Side-chain edits to a nanobody and their predicted effects on binding

The target is a phosphomevalonate dehydratase small subunit-like domain-containing protein from Bacillota.

Target sequence: MTIKNYKCHKISEGQASGEVLFSKDGICFYLIDPKTGVVIQKNHCLFGKSIAGKVLVFPNGTGSSVVQADGMYQLKMNHNEPKAMIVKNADTTLVASSIIMDMPLVDKVEEDFEKEINNKDVVKVNATEGIIKLLKKV

Starting nanobody, numbered sequentially along the chain: QVQLVESGGGLVQPGGSLRLSCAASGFTFSDSLMIWVRQAPGKGPEWIAYIRGSSATYRDDSTKGRFTISRDNAKNTLYLQMTSLKPEDTALYYCARPPKSGSEAGYRGPGTQVTVSS

All structures and binding outcomes described here are computed predictions, not measurements.

The first trial makes three edits in the binder's CDR2, S55R/T57P/R59Y. S55 only grazes target E13, T57 lightly touches target K10 and I11, and the backbone of R59 hydrogen-bonds to target K108. The variant is predicted to bind far worse than the starting design, which remains the working design. No reliable pose emerges. Proline may distort the backbone, but the three effects cannot be separated.

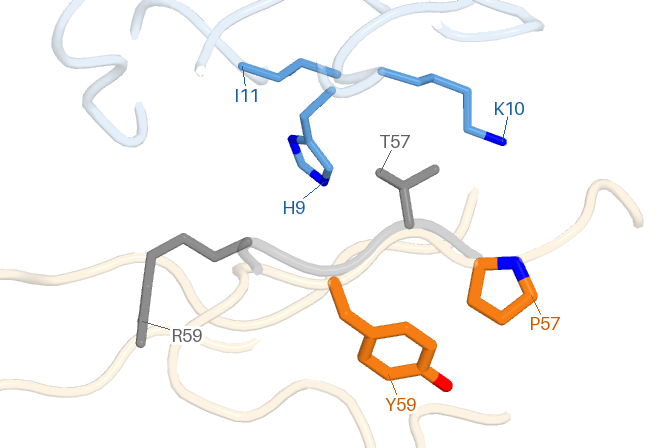
R59Y and T57P, with old side chains in gray, new ones in orange, and target H9, K10 and I11 in blue. Each close-up shows one of several predicted models, with close polar atoms joined by dashes; some don't hold up in repeat predictions, and the text doesn't count them.

The second trial is R52K/S101W. In CDR2, R52 forms a salt bridge with target D102, rests against target I99 and hydrogen-bonds to its backbone; in CDR3, S101 contacts target Y73. The pair is expected to strengthen the complex and is carried forward. K52 keeps the salt bridge and packing but loses the hydrogen bond, W101 reaches target Y73, K76, I100 and M101, and framework W47 gains contact with target I11. Surface buried by the indole may explain the gain, although neither edit is tested alone.

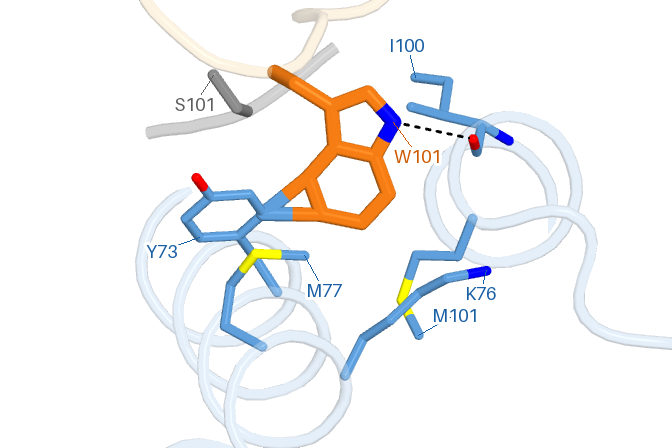
S101W beside target Y73, K76, M77, I100 and M101.

The third trial, T57Y, replaces a threonine that now lies against target K10 and I11. When it is introduced into the working design, predicted binding declines sharply, and the edit is dropped. The variant cannot be placed with confidence, perhaps because a large ring fits poorly against this target strand.

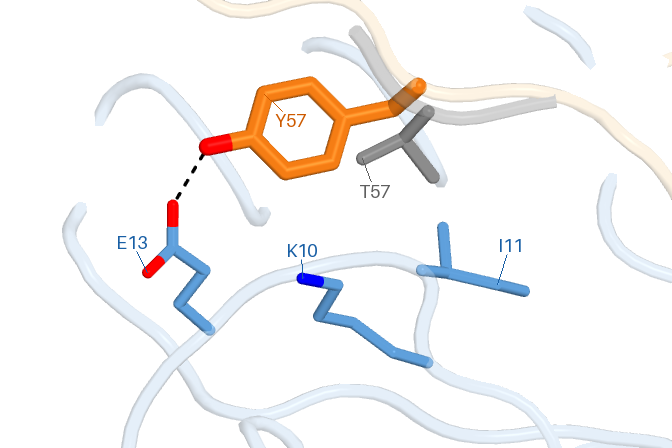
T57Y near target K10, I11 and E13.

The fourth trial, Y50H, alters a CDR2 tyrosine that hydrogen-bonds to the backbone of target I11 and packs against target I11, V95 and I99. This binder is expected to bind less avidly than the working design, so Y50 stays. Histidine preserves the hydrogen bond but packs only against target I99, suggesting that the larger, less polar ring is valuable for covering this hydrophobic patch.

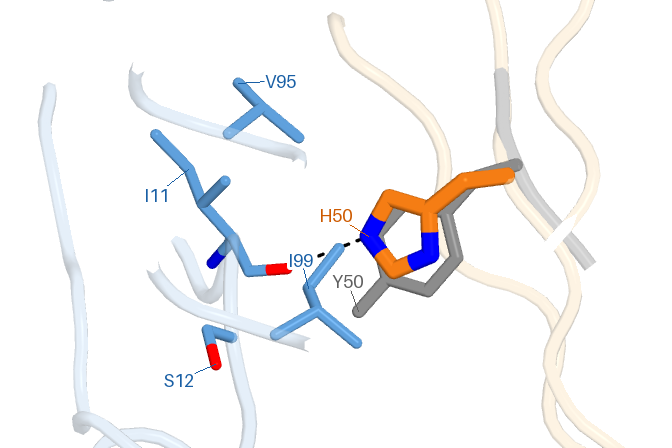
Y50H with target I11, S12, V95 and I99.

The fifth trial, R59L, changes only the arginine whose backbone bonds to target K108. The prediction is a large loss in affinity, and R59 is retained. No dependable pose is found. Leucine could make the same backbone bond, so that contact does not explain the result.

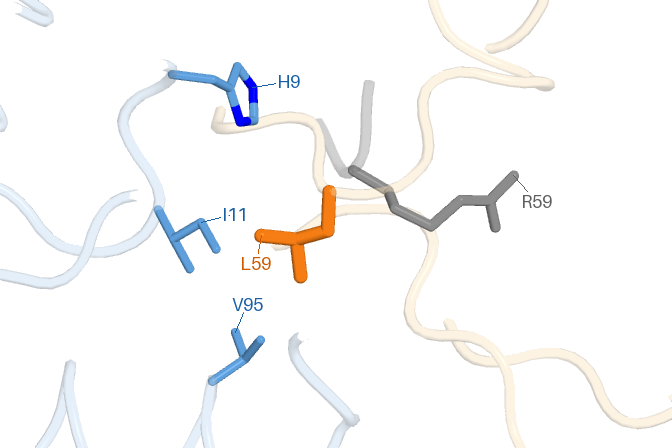
R59L near target H9, I11 and V95.

The sixth trial, P98I/P99I, replaces two CDR3 prolines. P98 sits against target A96 and I100, while P99 only brushes target I100. For this variant, the modeled interface binds better, and both edits enter the working design. The isoleucines touch the same residues as the prolines did. Elsewhere, binder K52 gains a salt bridge with target E13, and binder K100 replaces W101 against target I100. Better hydrophobic filling or a rearranged loop could be responsible.

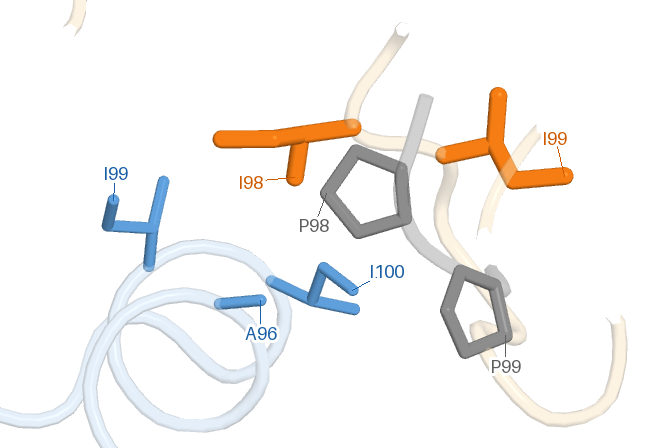
P98I and P99I beside target A96, I99 and I100.

The seventh trial is T57A/R59F. T57 now hydrogen-bonds to target K10 as well as contacting target K10 and I11, and R59 holds its backbone bond to target K108. The edits are expected to weaken the complex greatly and are discarded. The pose is uncertain, and although the result resembles that of R59L, trimming the threonine may also contribute.

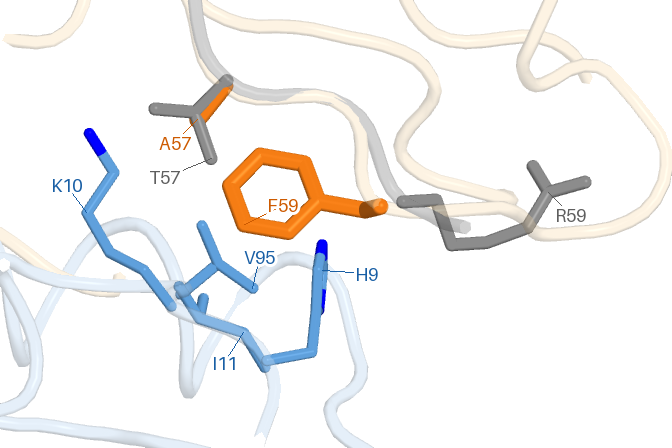
T57A and R59F with target H9, K10, I11 and V95.

The eighth trial, G102R, adds a side chain to a CDR3 glycine that scarcely reaches target I100. With this edit, predicted binding holds roughly steady, and the working design keeps glycine. R102 meets target Y73, but binder T57 loses its packing with target I11, as does binder K100 with target I100. The gain and losses may cancel.

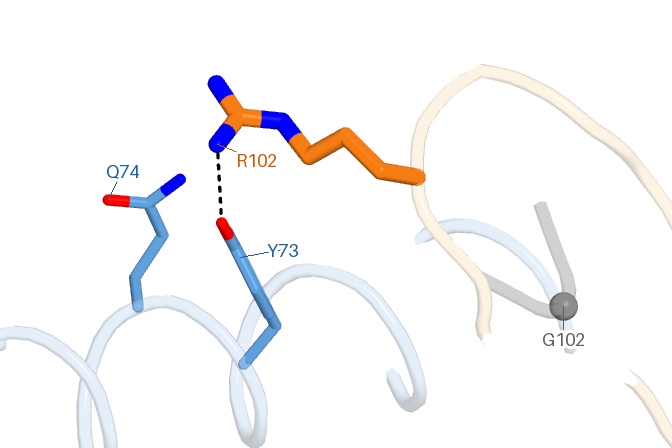
G102R beside target Y73 and Q74.

The ninth trial, K52N/R59K, changes the lysine paired with target E13 and the arginine bonded to target K108. The resulting binder is predicted to bind far less avidly than the working design and is set aside. It has no reliable pose. Losing the salt bridge may matter, or lysine may be a poor substitute for arginine despite its matching charge.

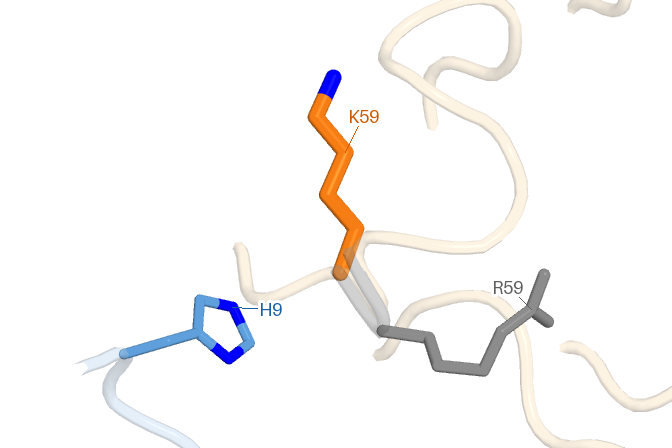
R59K near target H9.

The tenth trial is T57I/I99P/G102Y. T57 contacts target K10 and I11, with a hydrogen bond to the lysine, while binder I99 and G102 only skim target I100. The computed result is a gain in affinity, and all three edits are carried forward. I57 keeps only the packing against target K10, and the restored P99 settles on target I100. Y102 contacts target A69, D70, Y73 and M101 and hydrogen-bonds to the aspartate. Binder K52, K100 and W101 lose their contacts with target E13, I100 and Y73, respectively. The tyrosine's broad coverage plausibly outweighs these losses, though this trial does not isolate it.

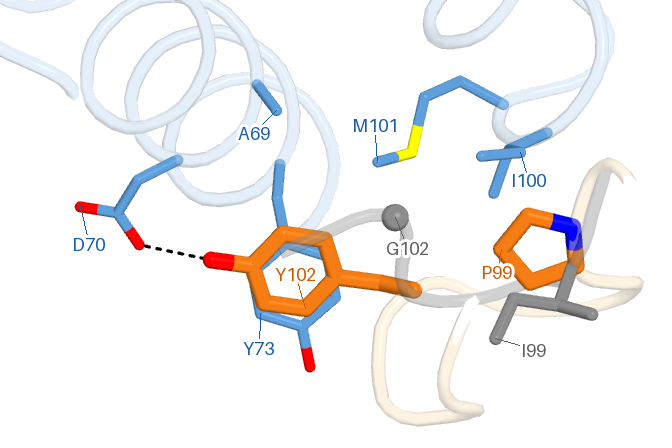
G102Y and I99P with target A69, D70, Y73, I100 and M101.

The eleventh trial, R59D/Y102E, puts acidic residues in place of the arginine bonded to target K108 and the tyrosine covering target A69, D70, Y73 and M101. For this variant, the interface is predicted to bind far worse, and neither edit is kept. No trustworthy pose is available; charge reversal and loss of the ring are both possible causes.

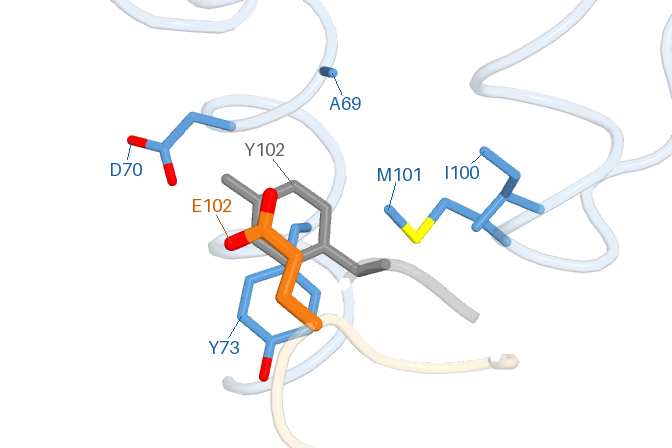
Y102E near target A69, D70, Y73, I100 and M101.

The twelfth trial, M34D/Y102L, changes the same tyrosine along with a CDR1 methionine that has no consistent target contact. These edits are expected to weaken the complex severely and are dropped. D34 also makes no steady contact, and L102 merely grazes target I100. The pose shifts, bringing binder L33, Y50 and K52 against target A96, I11 and I99, respectively, and taking P99 off target I100. Leucine may cover the tyrosine's site poorly, but position 34 usually faces the nanobody core, where a charge could also be disruptive.

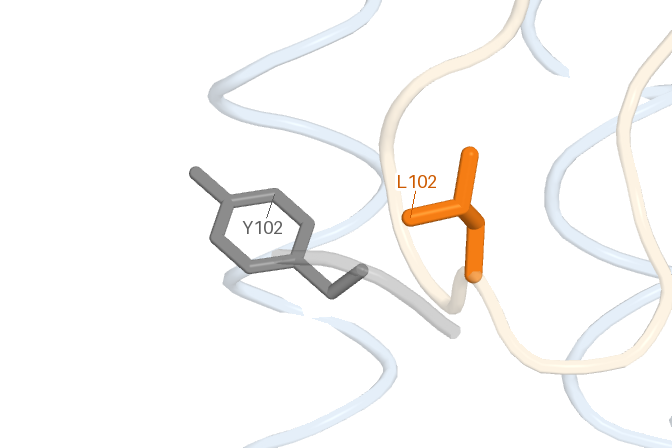
Y102L, with no target residue close enough to be drawn.

The thirteenth trial is I98V/P99A. Binder I98 packs against target A96, I99 and I100, and P99 against target I100. When the pair is introduced, modeled binding declines steeply, so the working design stands. V98 no longer reaches target I99, and A99 hardly touches target I100. The helical surface seems to need close hydrophobic filling, though a more flexible loop could add to the cost.

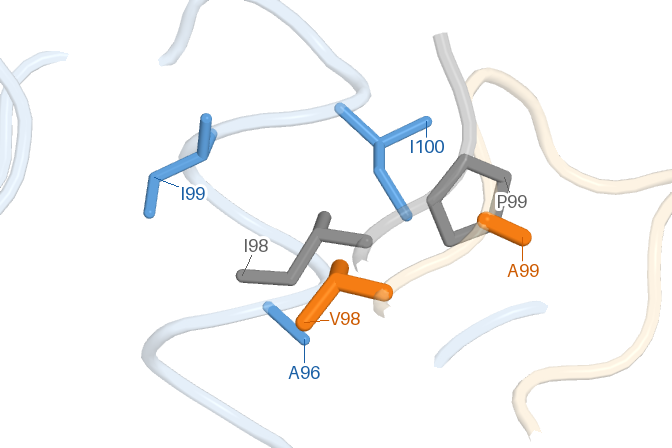
I98V and P99A beside target A96, I99 and I100.

The fourteenth trial applies Y102E alone to the tyrosine contacting target A69, D70, Y73 and M101. This binder is expected to bind far less avidly than the working design, and Y102 stays. Glutamate still touches target Y73 and M101 but loses target A69 and D70. The loss here belongs to position 102, probably because a carboxylate buries less nonpolar surface than a ring and may be repelled by target D70.

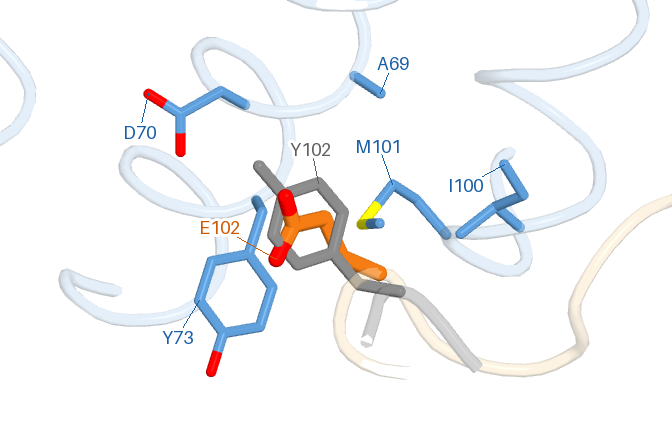
Y102E with target A69, D70, Y73, I100 and M101.

The fifteenth trial is Y58P/W101S. In CDR2, Y58 makes a backbone hydrogen bond to target H9, while W101 by now only brushes target I100. The prediction is a loss in affinity, and the variant is not adopted. P58 keeps the bond, S101 remains marginal and Y50 regains packing with target I11, but R59 loses its bond to target K108. Proline may constrain the neighboring backbone unfavorably.

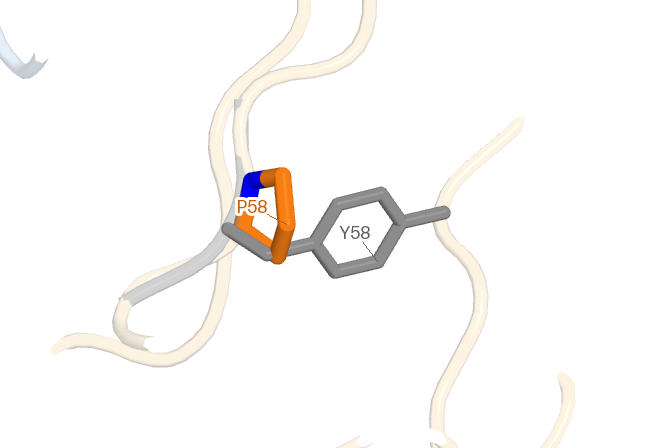
Y58P, with no target residue near enough to be shown.

The sixteenth trial, I57R/Y102E, replaces the isoleucine on target K10 and the tyrosine on target A69, D70, Y73 and M101. For this variant, the computed interface binds far worse, and both edits are discarded. The pose is unresolved. Arginine could be repelled by target K10, but Y102E alone already produces a large predicted loss.

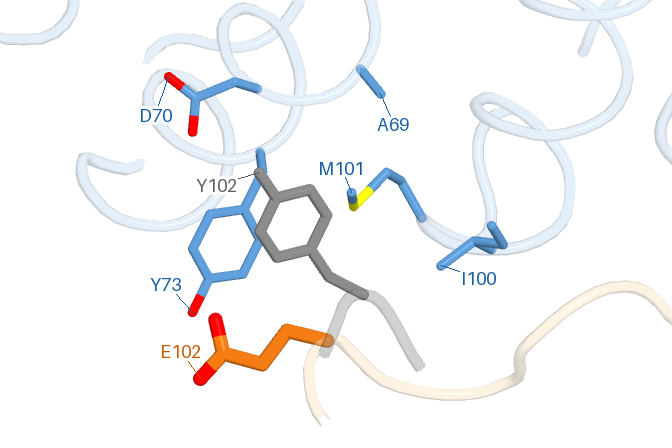
Y102E beside target A69, D70, Y73, I100 and M101.

The seventeenth trial makes W101S alone, removing the tryptophan that lightly touches target I100. The edit is expected to strengthen the complex and joins the working design. S101 is equally peripheral, but Y50 gains packing with target I11 and K52 recovers its salt bridge with target E13. Y102 leaves target A69 and D70 and now lies against target Y73, K76, M77, I100 and M101. Removing an underused bulky group may let its neighbors settle. The result also points to Y58P as the liability in the fifteenth trial.

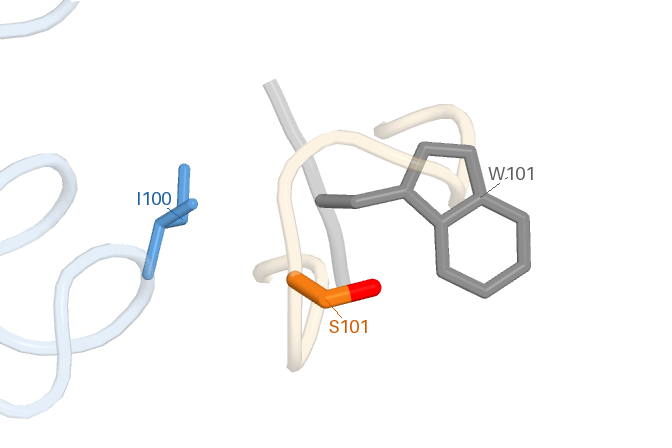
W101S near target I100.

The eighteenth trial is I57K/Y102G. I57 rests on target K10, and Y102 on target Y73, K76, M77, I100 and M101. When these edits are introduced, predicted binding declines sharply, and neither is kept. The variant has no dependable pose. Glycine cannot replace the ring's packing, and lysine would face a like charge, so either edit may contribute.

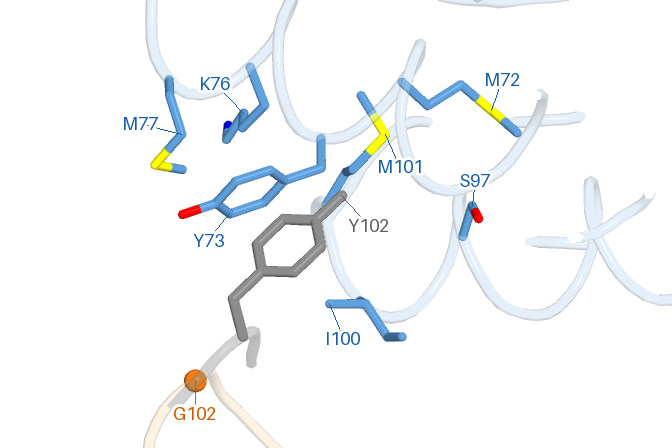
Y102G with target M72, Y73, K76, M77, S97, I100 and M101.

The best design overall comes from the seventeenth trial. It carries R52K/T57I/P98I/G102Y and is predicted to bind far better than the starting nanobody, with a confidently modeled interface.

Final sequence: QVQLVESGGGLVQPGGSLRLSCAASGFTFSDSLMIWVRQAPGKGPEWIAYIKGSSAIYRDDSTKGRFTISRDNAKNTLYLQMTSLKPEDTALYYCARIPKSYSEAGYRGPGTQVTVSS

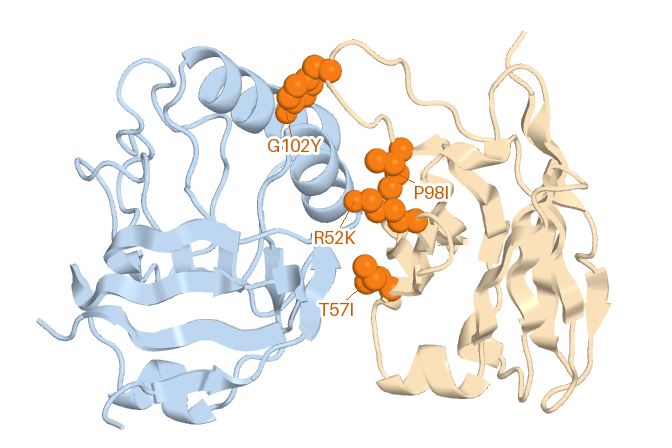
The whole final complex, with the target in pale blue, the binder in pale orange and side chains that differ from the start as orange spheres.

The predictions favor a binder whose CDR3 covers the target's largely hydrophobic helical surface. Isoleucine at 98 lies on target A96 and I99, proline at 99 on target I100, and tyrosine at 102 spans target Y73, K76, M77, I100 and M101. The tyrosine's packing appears to matter more than its hydrogen bond to target D70, which the best design lacks. Glutamate at 102 and shrinking 98 and 99 together are strongly disfavored. Once Y102 is present, serine suits position 101 better than tryptophan, so an edit that arrives with an early gain is worth revisiting after its neighbors change.

Along the target's strand from H9 to I11, the predictions favor tyrosine at binder position 50, which combines a hydrogen bond with hydrophobic packing, and a beta-branched threonine or isoleucine at 57 rather than a bulky ring. They also favor intact backbone bonds from binder Y58 and R59 to target H9 and K108, and no proline at 58. Arginine is best left at 59, since every variant replacing it is predicted to bind far worse, although only leucine is tested alone. K52 offers a positive partner for target E13. The rest of the interface rests on positions never edited: binder L33 on target I99, and framework V37, P45 and W47 around target T92, with W47 also reaching target I11, A90 and V95.